User: What surface does this nanobody cover on the ribonuclease P protein component from Candidatus Saccharibacteria?

Target: MLERRFRFHGQGGLRWLYRKGRSVSNQHMSLKYSRNASRVHSRFTVVVTKKVYKAAAKRNRIRRRVYEIVRRHWQQIEAPYDIALTVRDPLALVMPPEELSQAVLGLLASARLLKNQQVEGGLK

Starting nanobody: QVQLQESGGGLVQAGGSLRLSCAASGNIFSLYAMGWYRQAPGKEREFVAAISNRGKTEYADSVKGRFTISRDNAKNTVYLQMNSLKPEDTAVYYCASGFGNYWGQGTQVTVSS

Structure prediction before any mutation:
Amino acid sequence: MLERRFRFHGQGGLRWLYRKGRSVSNQHMSLKYSRNASRVHSRFTVVVTKKVYKAAAKRNRIRRRVYEIVRRHWQQIEAPYDIALTVRDPLALVMPPEELSQAVLGLLASARLLKNQQVEGGLK
Amino acid sequence: QVQLQESGGGLVQAGGSLRLSCAASGNIFSLYAMGWYRQAPGKEREFVAAISNRGKTEYADSVKGRFTISRDNAKNTVYLQMNSLKPEDTAVYYCASGFGNYWGQGTQVTVSS
């Protein structure tokens, strides 16, 4: 689970990000992001609305699965950015872990938010 | 890219049943979650059912207990068994994988009252 200090708290930052941030998307999810030079660390939030699932347990399970992917790759994610990932497709609940990871990491790569796109660990 | 072909739609009386099929090309089918979606005229496309690569299922509330999604990985095929059909189920039905951004041509299901 991604550490709490790297997650959003409150709605103010989200509203600004949605108004001013850049966006990339795929069939199942979208990513809003904006550089936040006033911070040292990036912040990440996962949004799953009731339109996707009415049951909170199912929405929270999607959030946990995505946050775990983000946690495992945190050191590869550019900083300092405010980042919101919105899941729009109920299919995300049942995607195999590799499939869900590819979808999430693919969006981050499309946004140029991954520091090193090579497995060997070099910086750009 | 997975190529998907839906079939099995038709005209049916309310209370009736239909079975939809979705044939997928290639041998990567067994790695992906598969889903059924539908779109009625003038409405947005909506989720119907999903099945994981290991057979775990999820359903939209409006179809629970009436529809059953299943898969046959040997045939690269996903099925949607639709029972107790209602006029509200009238739509074009699409299948999709978790991989890719393509919707096939769909198959029309029409439920008369």
């Amino acid at each position: 689970m991604l550490e709490r200090r790297f997650r959003f708290h409150g709605q103010g930052g989200l509203r600004w990000l949605y108004r001013k941030g850049r966006s990339v998307s795929n069939q199942h999810m979208s990513l809003k992001y904006s550089r936040n030079a006033s911070r040292v660390h990036s912040r990440f939030t996962v949004v799953v609305t009731k339109k996707v699932y009415k049951a909170a347990a199912k929405r929270n399970r999607i959030r946990r699965r995505v946050y775990e992917i983000v946690r495992r790759h945190w050191q590869q994610i550019e900083a300092p950015y405010d980042i919101a990932l919105t899941v729009r497709d109920p299919l995300a609940l049942v995607m195999p872990p590799e499939e869900l990871s590819q979808a999430v990491l693919g969006l981050l790569a499309s946004a140029r938010l991954l520091k090193n796109q090579q497995v060997e660990g070099g910086l750009k | 890219q997975v190529q998907l072909q839906e079939s099995g739609g038709g005209l049916v009386q309310a209370g009736g049943s239909l079975r939809l099929s979705c044939a997928a090309s290639g041998n990567i089918f067994s790695l992906y979650a598969m889903g059924w979606y539908r779109q009625a005229p003038g409405k947005e496309r909506e989720f119907v059912a999903a099945i994981s690569n290991r057979g775990k299922t999820e359903y939209a509330d409006s179809v629970k207990g009436r529809f059953t999604i299943s898969r046959d990985n040997a045939k690269n095929t996903v099925y949607l068994q639709m029972n107790s059909l209602k006029p509200e189920d009238t739509a074009v039905y699409y299948c999709a994988s978790g991989f890719g951004n393509y919707w096939g041509q769909g198959t029309q299901v029409t439920v008369s009252s």

Expert: It covers a hydrophobic patch formed by target Pro90, Leu91, Leu93, Val94 and Pro96, with polar Gln27, His28, Asp89 and Glu99 nearby. Numbering runs sequentially along each chain, without an antibody scheme. All structures and binding changes here are computed predictions, not laboratory measurements.

User: What do the binder mutations Tyr32Leu, Gly35Ile and Ser97Trp do?

Expert: In CDR1, Tyr32 rests against target Glu99 and Gly35 grazes target Leu91, while CDR3's Ser97 skims target Gln27, His28 and Leu91. Predicted binding is much weaker, with no reliable placement. The enlarged residues may crowd the interface. The starting design remains the parent, the best so far, on which variants are built.

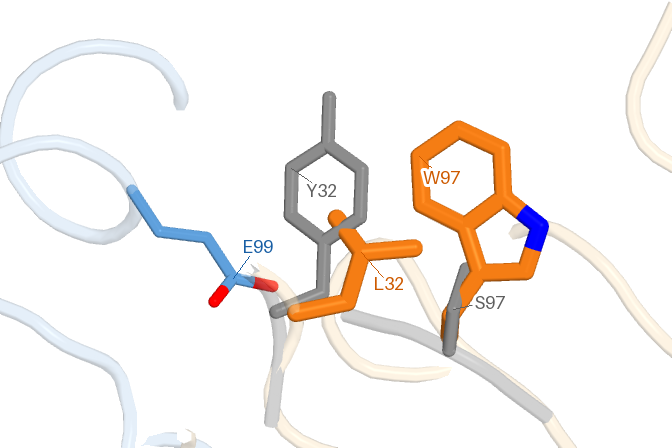
Ser97Trp and Tyr32Leu are overlaid on the parent's pose near target Glu99, with old side chains gray, new ones orange and target residues blue. The close-ups each come from a single predicted structure, whose polar contacts are dashed; the description keeps to bonds found in a majority of the models.

User: What about Ile28Thr, Lys56Tyr and Asn101Gly?

Expert: Ile28 in CDR1 has no steady contact, Lys56 in CDR2 lies near target Arg61, and Asn101 in CDR3 brushes target Gln27. Predicted binding is stronger, and this becomes the parent. Thr28 still lacks steady contact, Tyr56 grazes target Val94, and Gly101 skims target Gln27 and His28, while binder Glu58 stops packing against target Val94. Relieving repulsion between two positive charges may help, though no mutation is isolated.

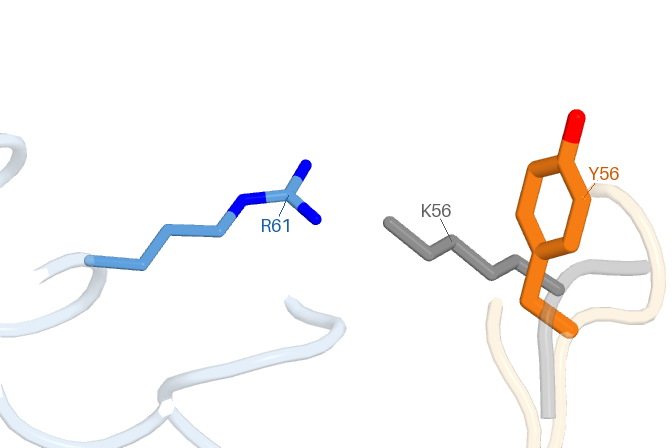
Lys56Tyr is shown with target Arg61.

User: And Tyr32Leu, Asn53Met and Gly98Asn?

Expert: Tyr32 meets target Glu99, CDR2's Asn53 meets target Pro96, and CDR3's Gly98 makes backbone hydrogen bonds to target His28 and Glu99. The variant is predicted to bind far worse, and its position is uncertain. Replacing glycine may disturb the loop's close approach.

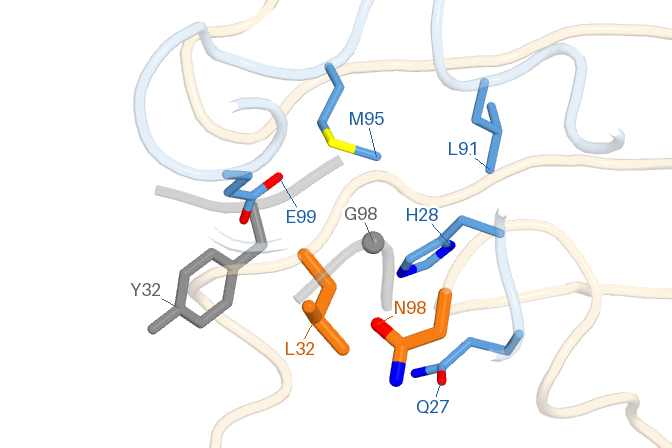
Gly98Asn and Tyr32Leu are shown with target His28, Leu91 and Glu99.

User: How do Gly98Ala, Phe99Glu and Tyr102Lys fare?

Expert: All are in CDR3. Gly98 bonds to target His28 and Glu99, Phe99 lies against target Glu99 and Gln102 with a backbone bond to the former, and Tyr102 brushes target Gln27. Predicted binding is greatly reduced, leaving no dependable pose. The new glutamate could repel the target's Glu99.

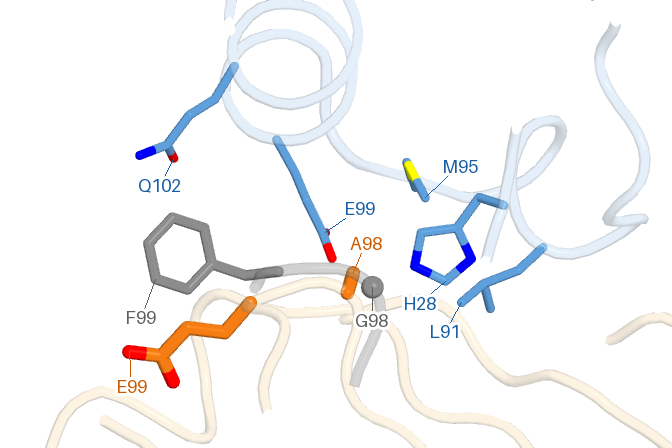
Gly98Ala and Phe99Glu are overlaid on the parent's pose near target His28, Glu99 and Gln102.

User: What happens with Tyr32Lys, Met34Thr and Gly98Tyr?

Expert: Tyr32 and Gly98 both contact target Glu99, and CDR1's Met34 grazes target Leu91. This one is predicted to bind much worse, with no trustworthy contacts. Lysine might complement the acidic target residue, but a ring may not fit in glycine's place.

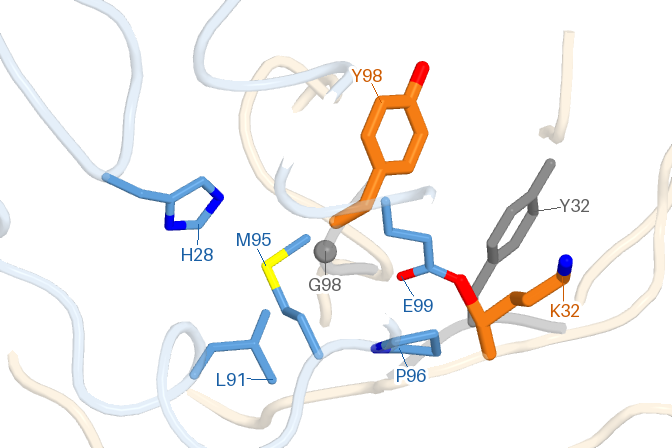
Gly98Tyr and Tyr32Lys are shown with target His28, Met95 and Glu99.

User: And Glu58Trp, Phe99Arg and Gly101Gln?

Expert: Glu58 in CDR2 forms a salt bridge with target Lys58 and leans on target Tyr53 and Leu93. Phe99 meets target Glu99 and Gln102, and Gly101 skims target Gln27 and His28. Predicted binding is far weaker and the placement unreliable. Added bulk is one possible cause.

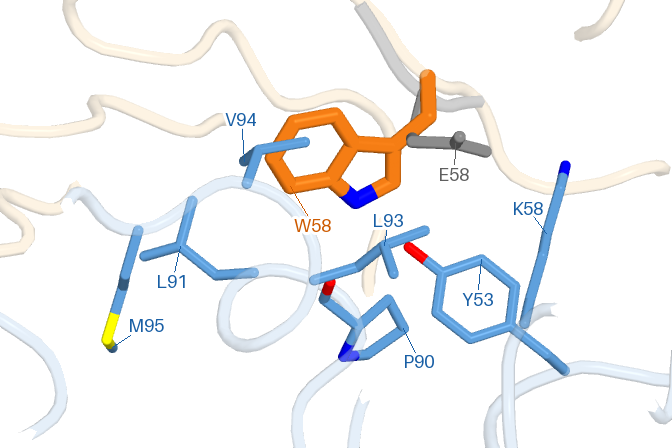
Glu58Trp is overlaid on the parent's pose near target Tyr53, Lys58 and Leu93.

User: What of Ala33Arg, Asn53Gln and Tyr102Val?

Expert: Ala33 in CDR1 nestles against target Leu91, Val94 and Met95, with a backbone bond to target Glu99. Asn53 meets target Pro96, and Tyr102 brushes target Gln27. Predicted binding is sharply reduced, with no clear pose. A long, charged arginine probably suits that hydrophobic spot poorly.

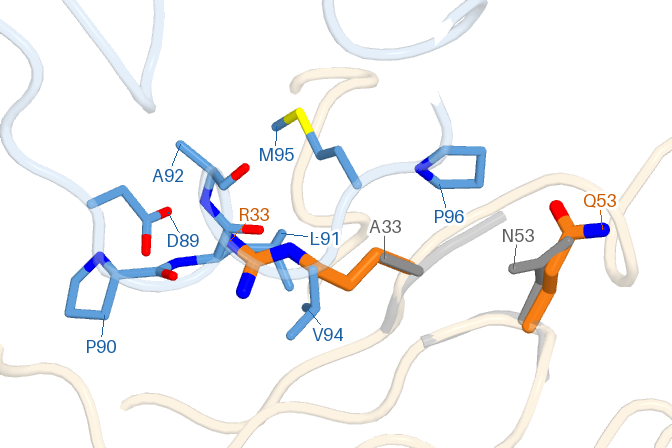
Ala33Arg and Asn53Gln are overlaid on the parent's pose near target Leu91, Val94 and Pro96.

User: How about Met34Val, Glu58Leu and Gly100Ser?

Expert: Met34 grazes target Leu91, Glu58 pairs with target Lys58, and CDR3's Gly100 has no steady contact. Predicted binding is improved, so all three carry forward in the new parent.

Val34 still grazes target Leu91, while Leu58 trades the salt bridge for packing against target Pro90 and Val94. Ser100 hydrogen-bonds to target Gln27, as do the backbones of binder Gly101 and Tyr102. Binder Tyr32 and Ala50 lose their packing, and Gly98 loses its bond to target His28. Hydrophobic coverage and the new bonds plausibly outweigh these losses, but the credit cannot be divided.

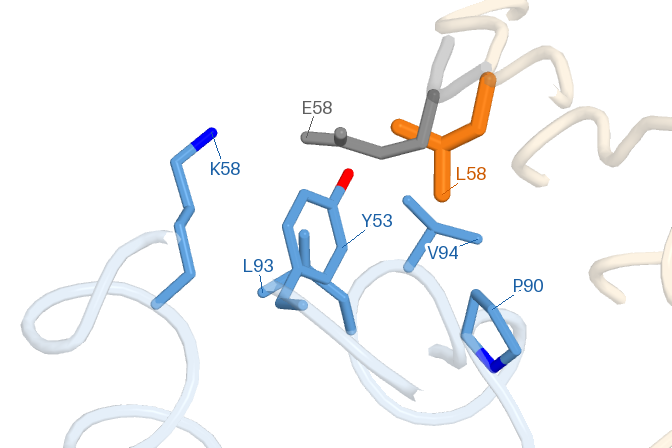
Glu58Leu is shown with target Lys58, Pro90 and Val94.

User: What do Leu31Val, Ala33Val and Gly101Asp do?

Expert: CDR1's Leu31 skims target Pro96 and Glu99, Ala33 contacts target Val94 and Glu99, and Gly101 bonds to target Gln27. The variant is predicted to bind far worse and cannot be placed reliably. Branching at 33 or losing glycine's flexibility might disrupt the backbone bonds.

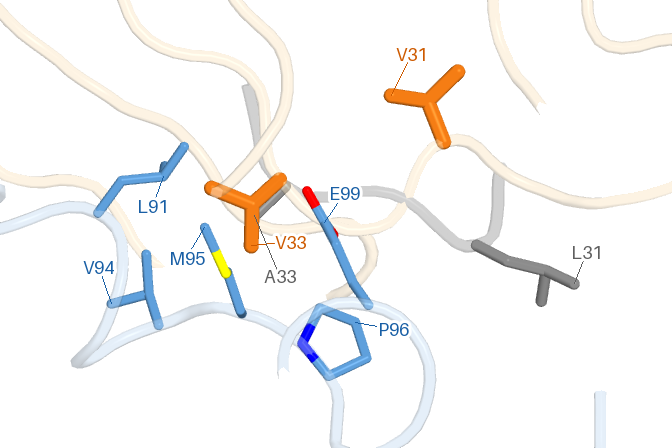
Ala33Val and Leu31Val are overlaid on the parent's pose near target Val94, Pro96 and Glu99.

User: And Ala33Val with Gly35Ser and Tyr56Trp?

Expert: Ala33 sits against target Val94, Gly35 grazes target Leu91, and Tyr56 now lacks steady contact. Predicted binding is much weaker, without a credible pose. Valine at 33 is again suspect, though again not isolated.

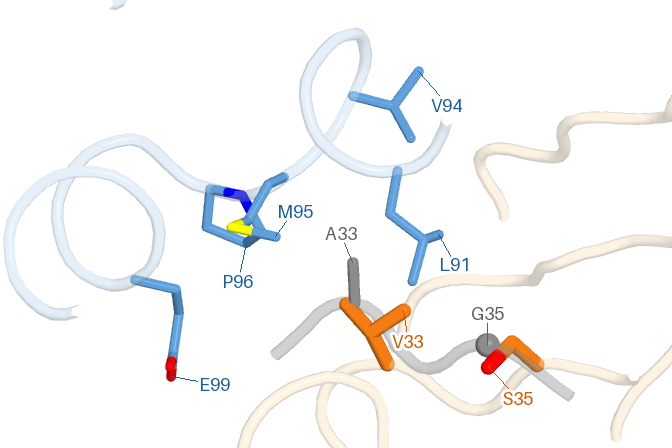
Ala33Val and Gly35Ser are shown with target Leu91, Val94 and Glu99.

User: What about Asn53Tyr, Ser97Tyr and Gly101Ala?

Expert: Asn53 meets target Pro96, while Ser97 and Gly101 make backbone bonds to target His28 and Gln27, respectively. Predicted binding is greatly reduced, and the contacts are uncertain. Larger side chains may hold CDR3 away from that target loop.

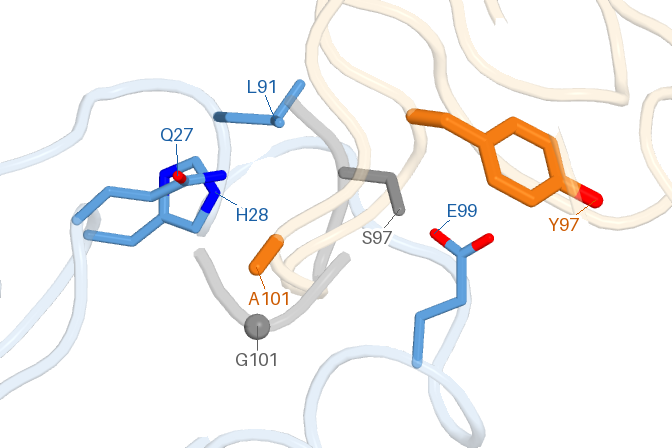
Ser97Tyr and Gly101Ala are shown with target Gln27, His28 and Leu91.

User: And Ser100Thr alone?

Expert: Ser100 hydrogen-bonds to target Gln27. Predicted binding is essentially unchanged, so the parent keeps serine. Threonine preserves that bond, presumably through its hydroxyl, although binder Gly101 loses its own.

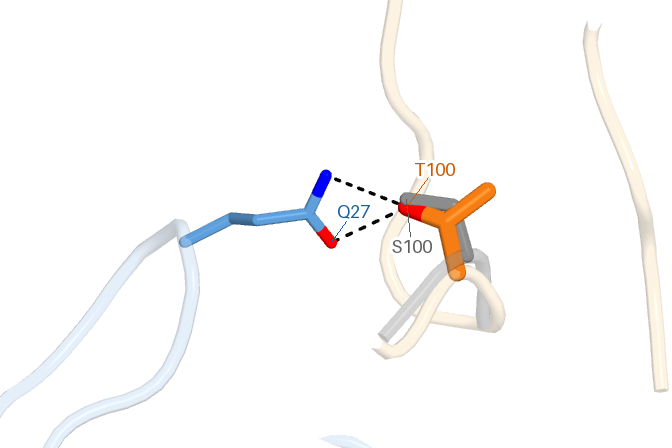
Ser100Thr is shown with target Gln27.

User: How do Gly35Val, Ser97Leu and Tyr102Thr fare?

Expert: Gly35 grazes target Leu91, and the Ser97 and Tyr102 backbones bond to target His28 and Gln27, respectively. This combination is predicted to bind much worse, with no settled placement. Space at binder positions 35 and 97 again seems limited.

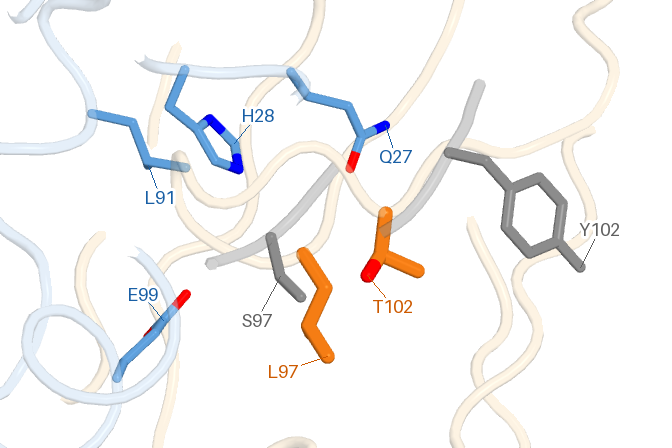
Ser97Leu and Tyr102Thr are overlaid on the parent's pose near target Gln27, His28 and Leu91.

User: What does Asn53Thr do?

Expert: Asn53 rests on target Pro96. Predicted binding stays about the same, and the parent keeps asparagine. Threonine makes the same contact, suggesting that either modest polar side chain serves.

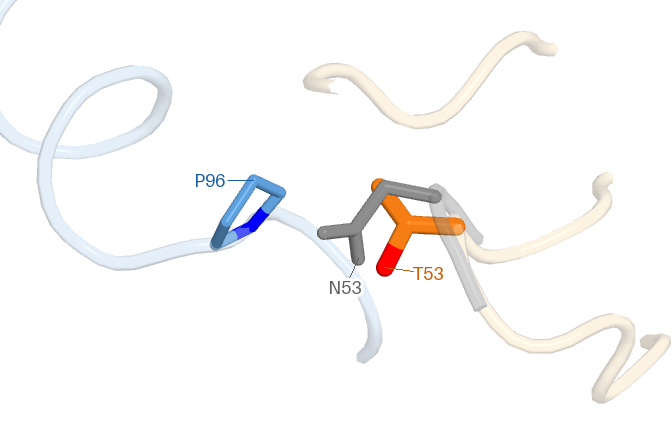
Asn53Thr is shown with target Pro96.

User: And Tyr32Asp, Ser52Asn and Gly98Arg?

Expert: Tyr32 brushes target Glu99, Gly98 bonds to it, and CDR2's Ser52 lies against target Val94. Predicted binding is far weaker. Arg98 does form a salt bridge with target Glu99 and a hydrogen bond to target Gln102, and Asn52 bonds to target Val94's backbone. However, Asp32 puts negative charge beside target Glu99, and binder Asn53 and Phe99 lose packing against target Pro96 and Glu99, respectively. Repulsion and displacement may cost more than the added bonds repay.

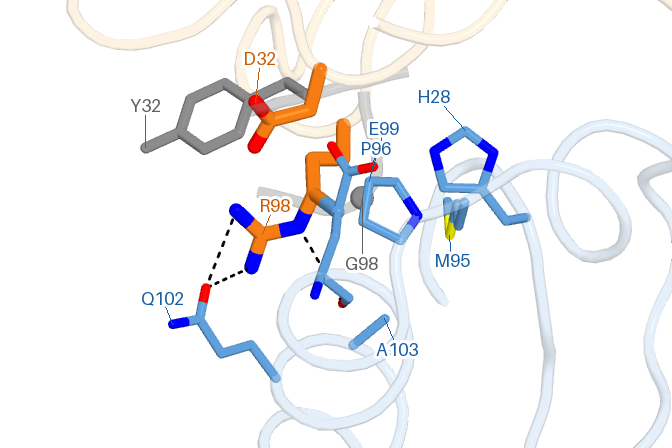
Gly98Arg and Tyr32Asp are shown with target Met95, Glu99 and Gln102.

User: What of Tyr32Trp, Leu58Tyr and Gly98Tyr?

Expert: Tyr32 and Gly98 contact target Glu99, and Leu58 covers target Pro90 and Val94. Predicted binding is sharply reduced, and no convincing pose emerges. All three residues grow, so crowding is plausible.

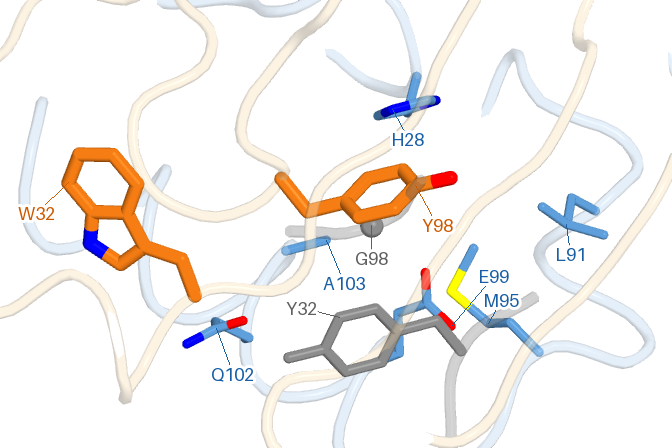
Gly98Tyr and Tyr32Trp are shown with target His28, Met95 and Glu99.

User: How about Phe99Val?

Expert: Phe99 lies against target Glu99 and Gln102. The variant is predicted to bind better and becomes the parent. Val99 keeps the packing against target Gln102, while binder Tyr32 settles back against target Glu99. This mutation alone earns the credit, perhaps because a smaller side chain lets CDR1 sit closer.

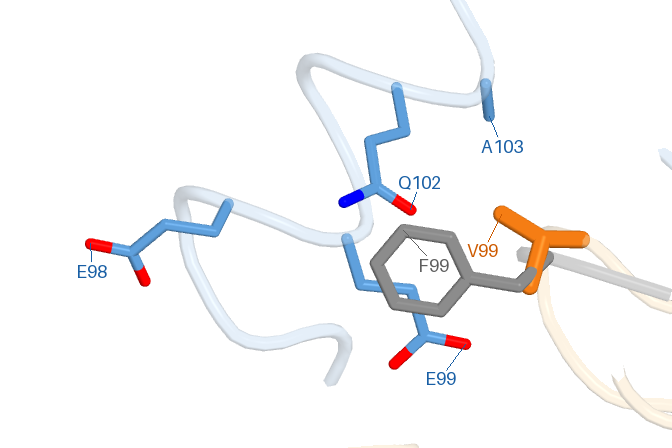
Phe99Val is shown with target Glu99, Gln102 and Ala103.

User: Which design is best overall?

Expert: It carries Ile28Thr, Met34Val, Lys56Tyr, Glu58Leu, Phe99Val, Gly100Ser and Asn101Gly. Its predicted binding is far stronger than the starting nanobody's, with a confidently modelled interface.

Final nanobody: QVQLQESGGGLVQAGGSLRLSCAASGNTFSLYAVGWYRQAPGKEREFVAAISNRGYTLYADSVKGRFTISRDNAKNTVYLQMNSLKPEDTAVYYCASGVSGYWGQGTQVTVSS

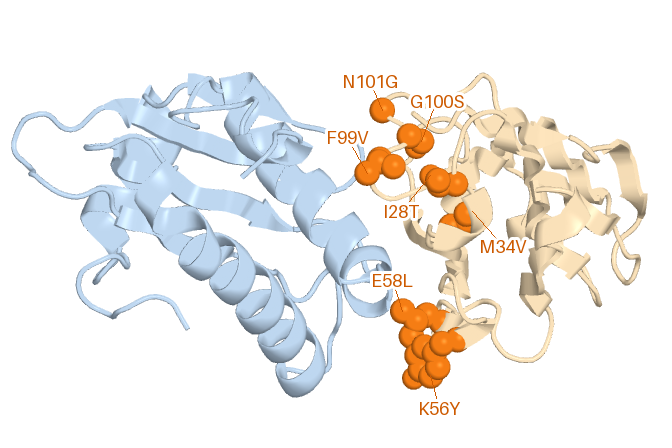
The final complex shows the target in pale blue and the binder in pale orange, with mutated side chains as orange spheres.

User: What does this target want from a binder?

Expert: The predictions favor covering its hydrophobic patch with small Ala33, nonpolar Leu58 and aromatic Phe47 and Tyr56, alongside modest polar residues at 52 and 53. In the framework, Tyr37 hydrogen-bonds to target Asp89 and Glu44 pairs with target Lys51, though no variant tests them.

In CDR3, they favor small Ser97 and Gly98 for backbone bonds to target His28 and Glu99, and valine over phenylalanine at 99, with CDR1's Tyr32 against target Glu99. Serine or threonine at 100 engages target Gln27, joined in the final design by the backbones of binder Gly101 and Tyr102.

They disfavor enlarging binder positions 33, 35, 97 and 98, and placing like charges beside target Arg61 or Glu99. Those cautions are inferred from combined mutations, but they point toward compact side chains that let the binder's backbone reach the target.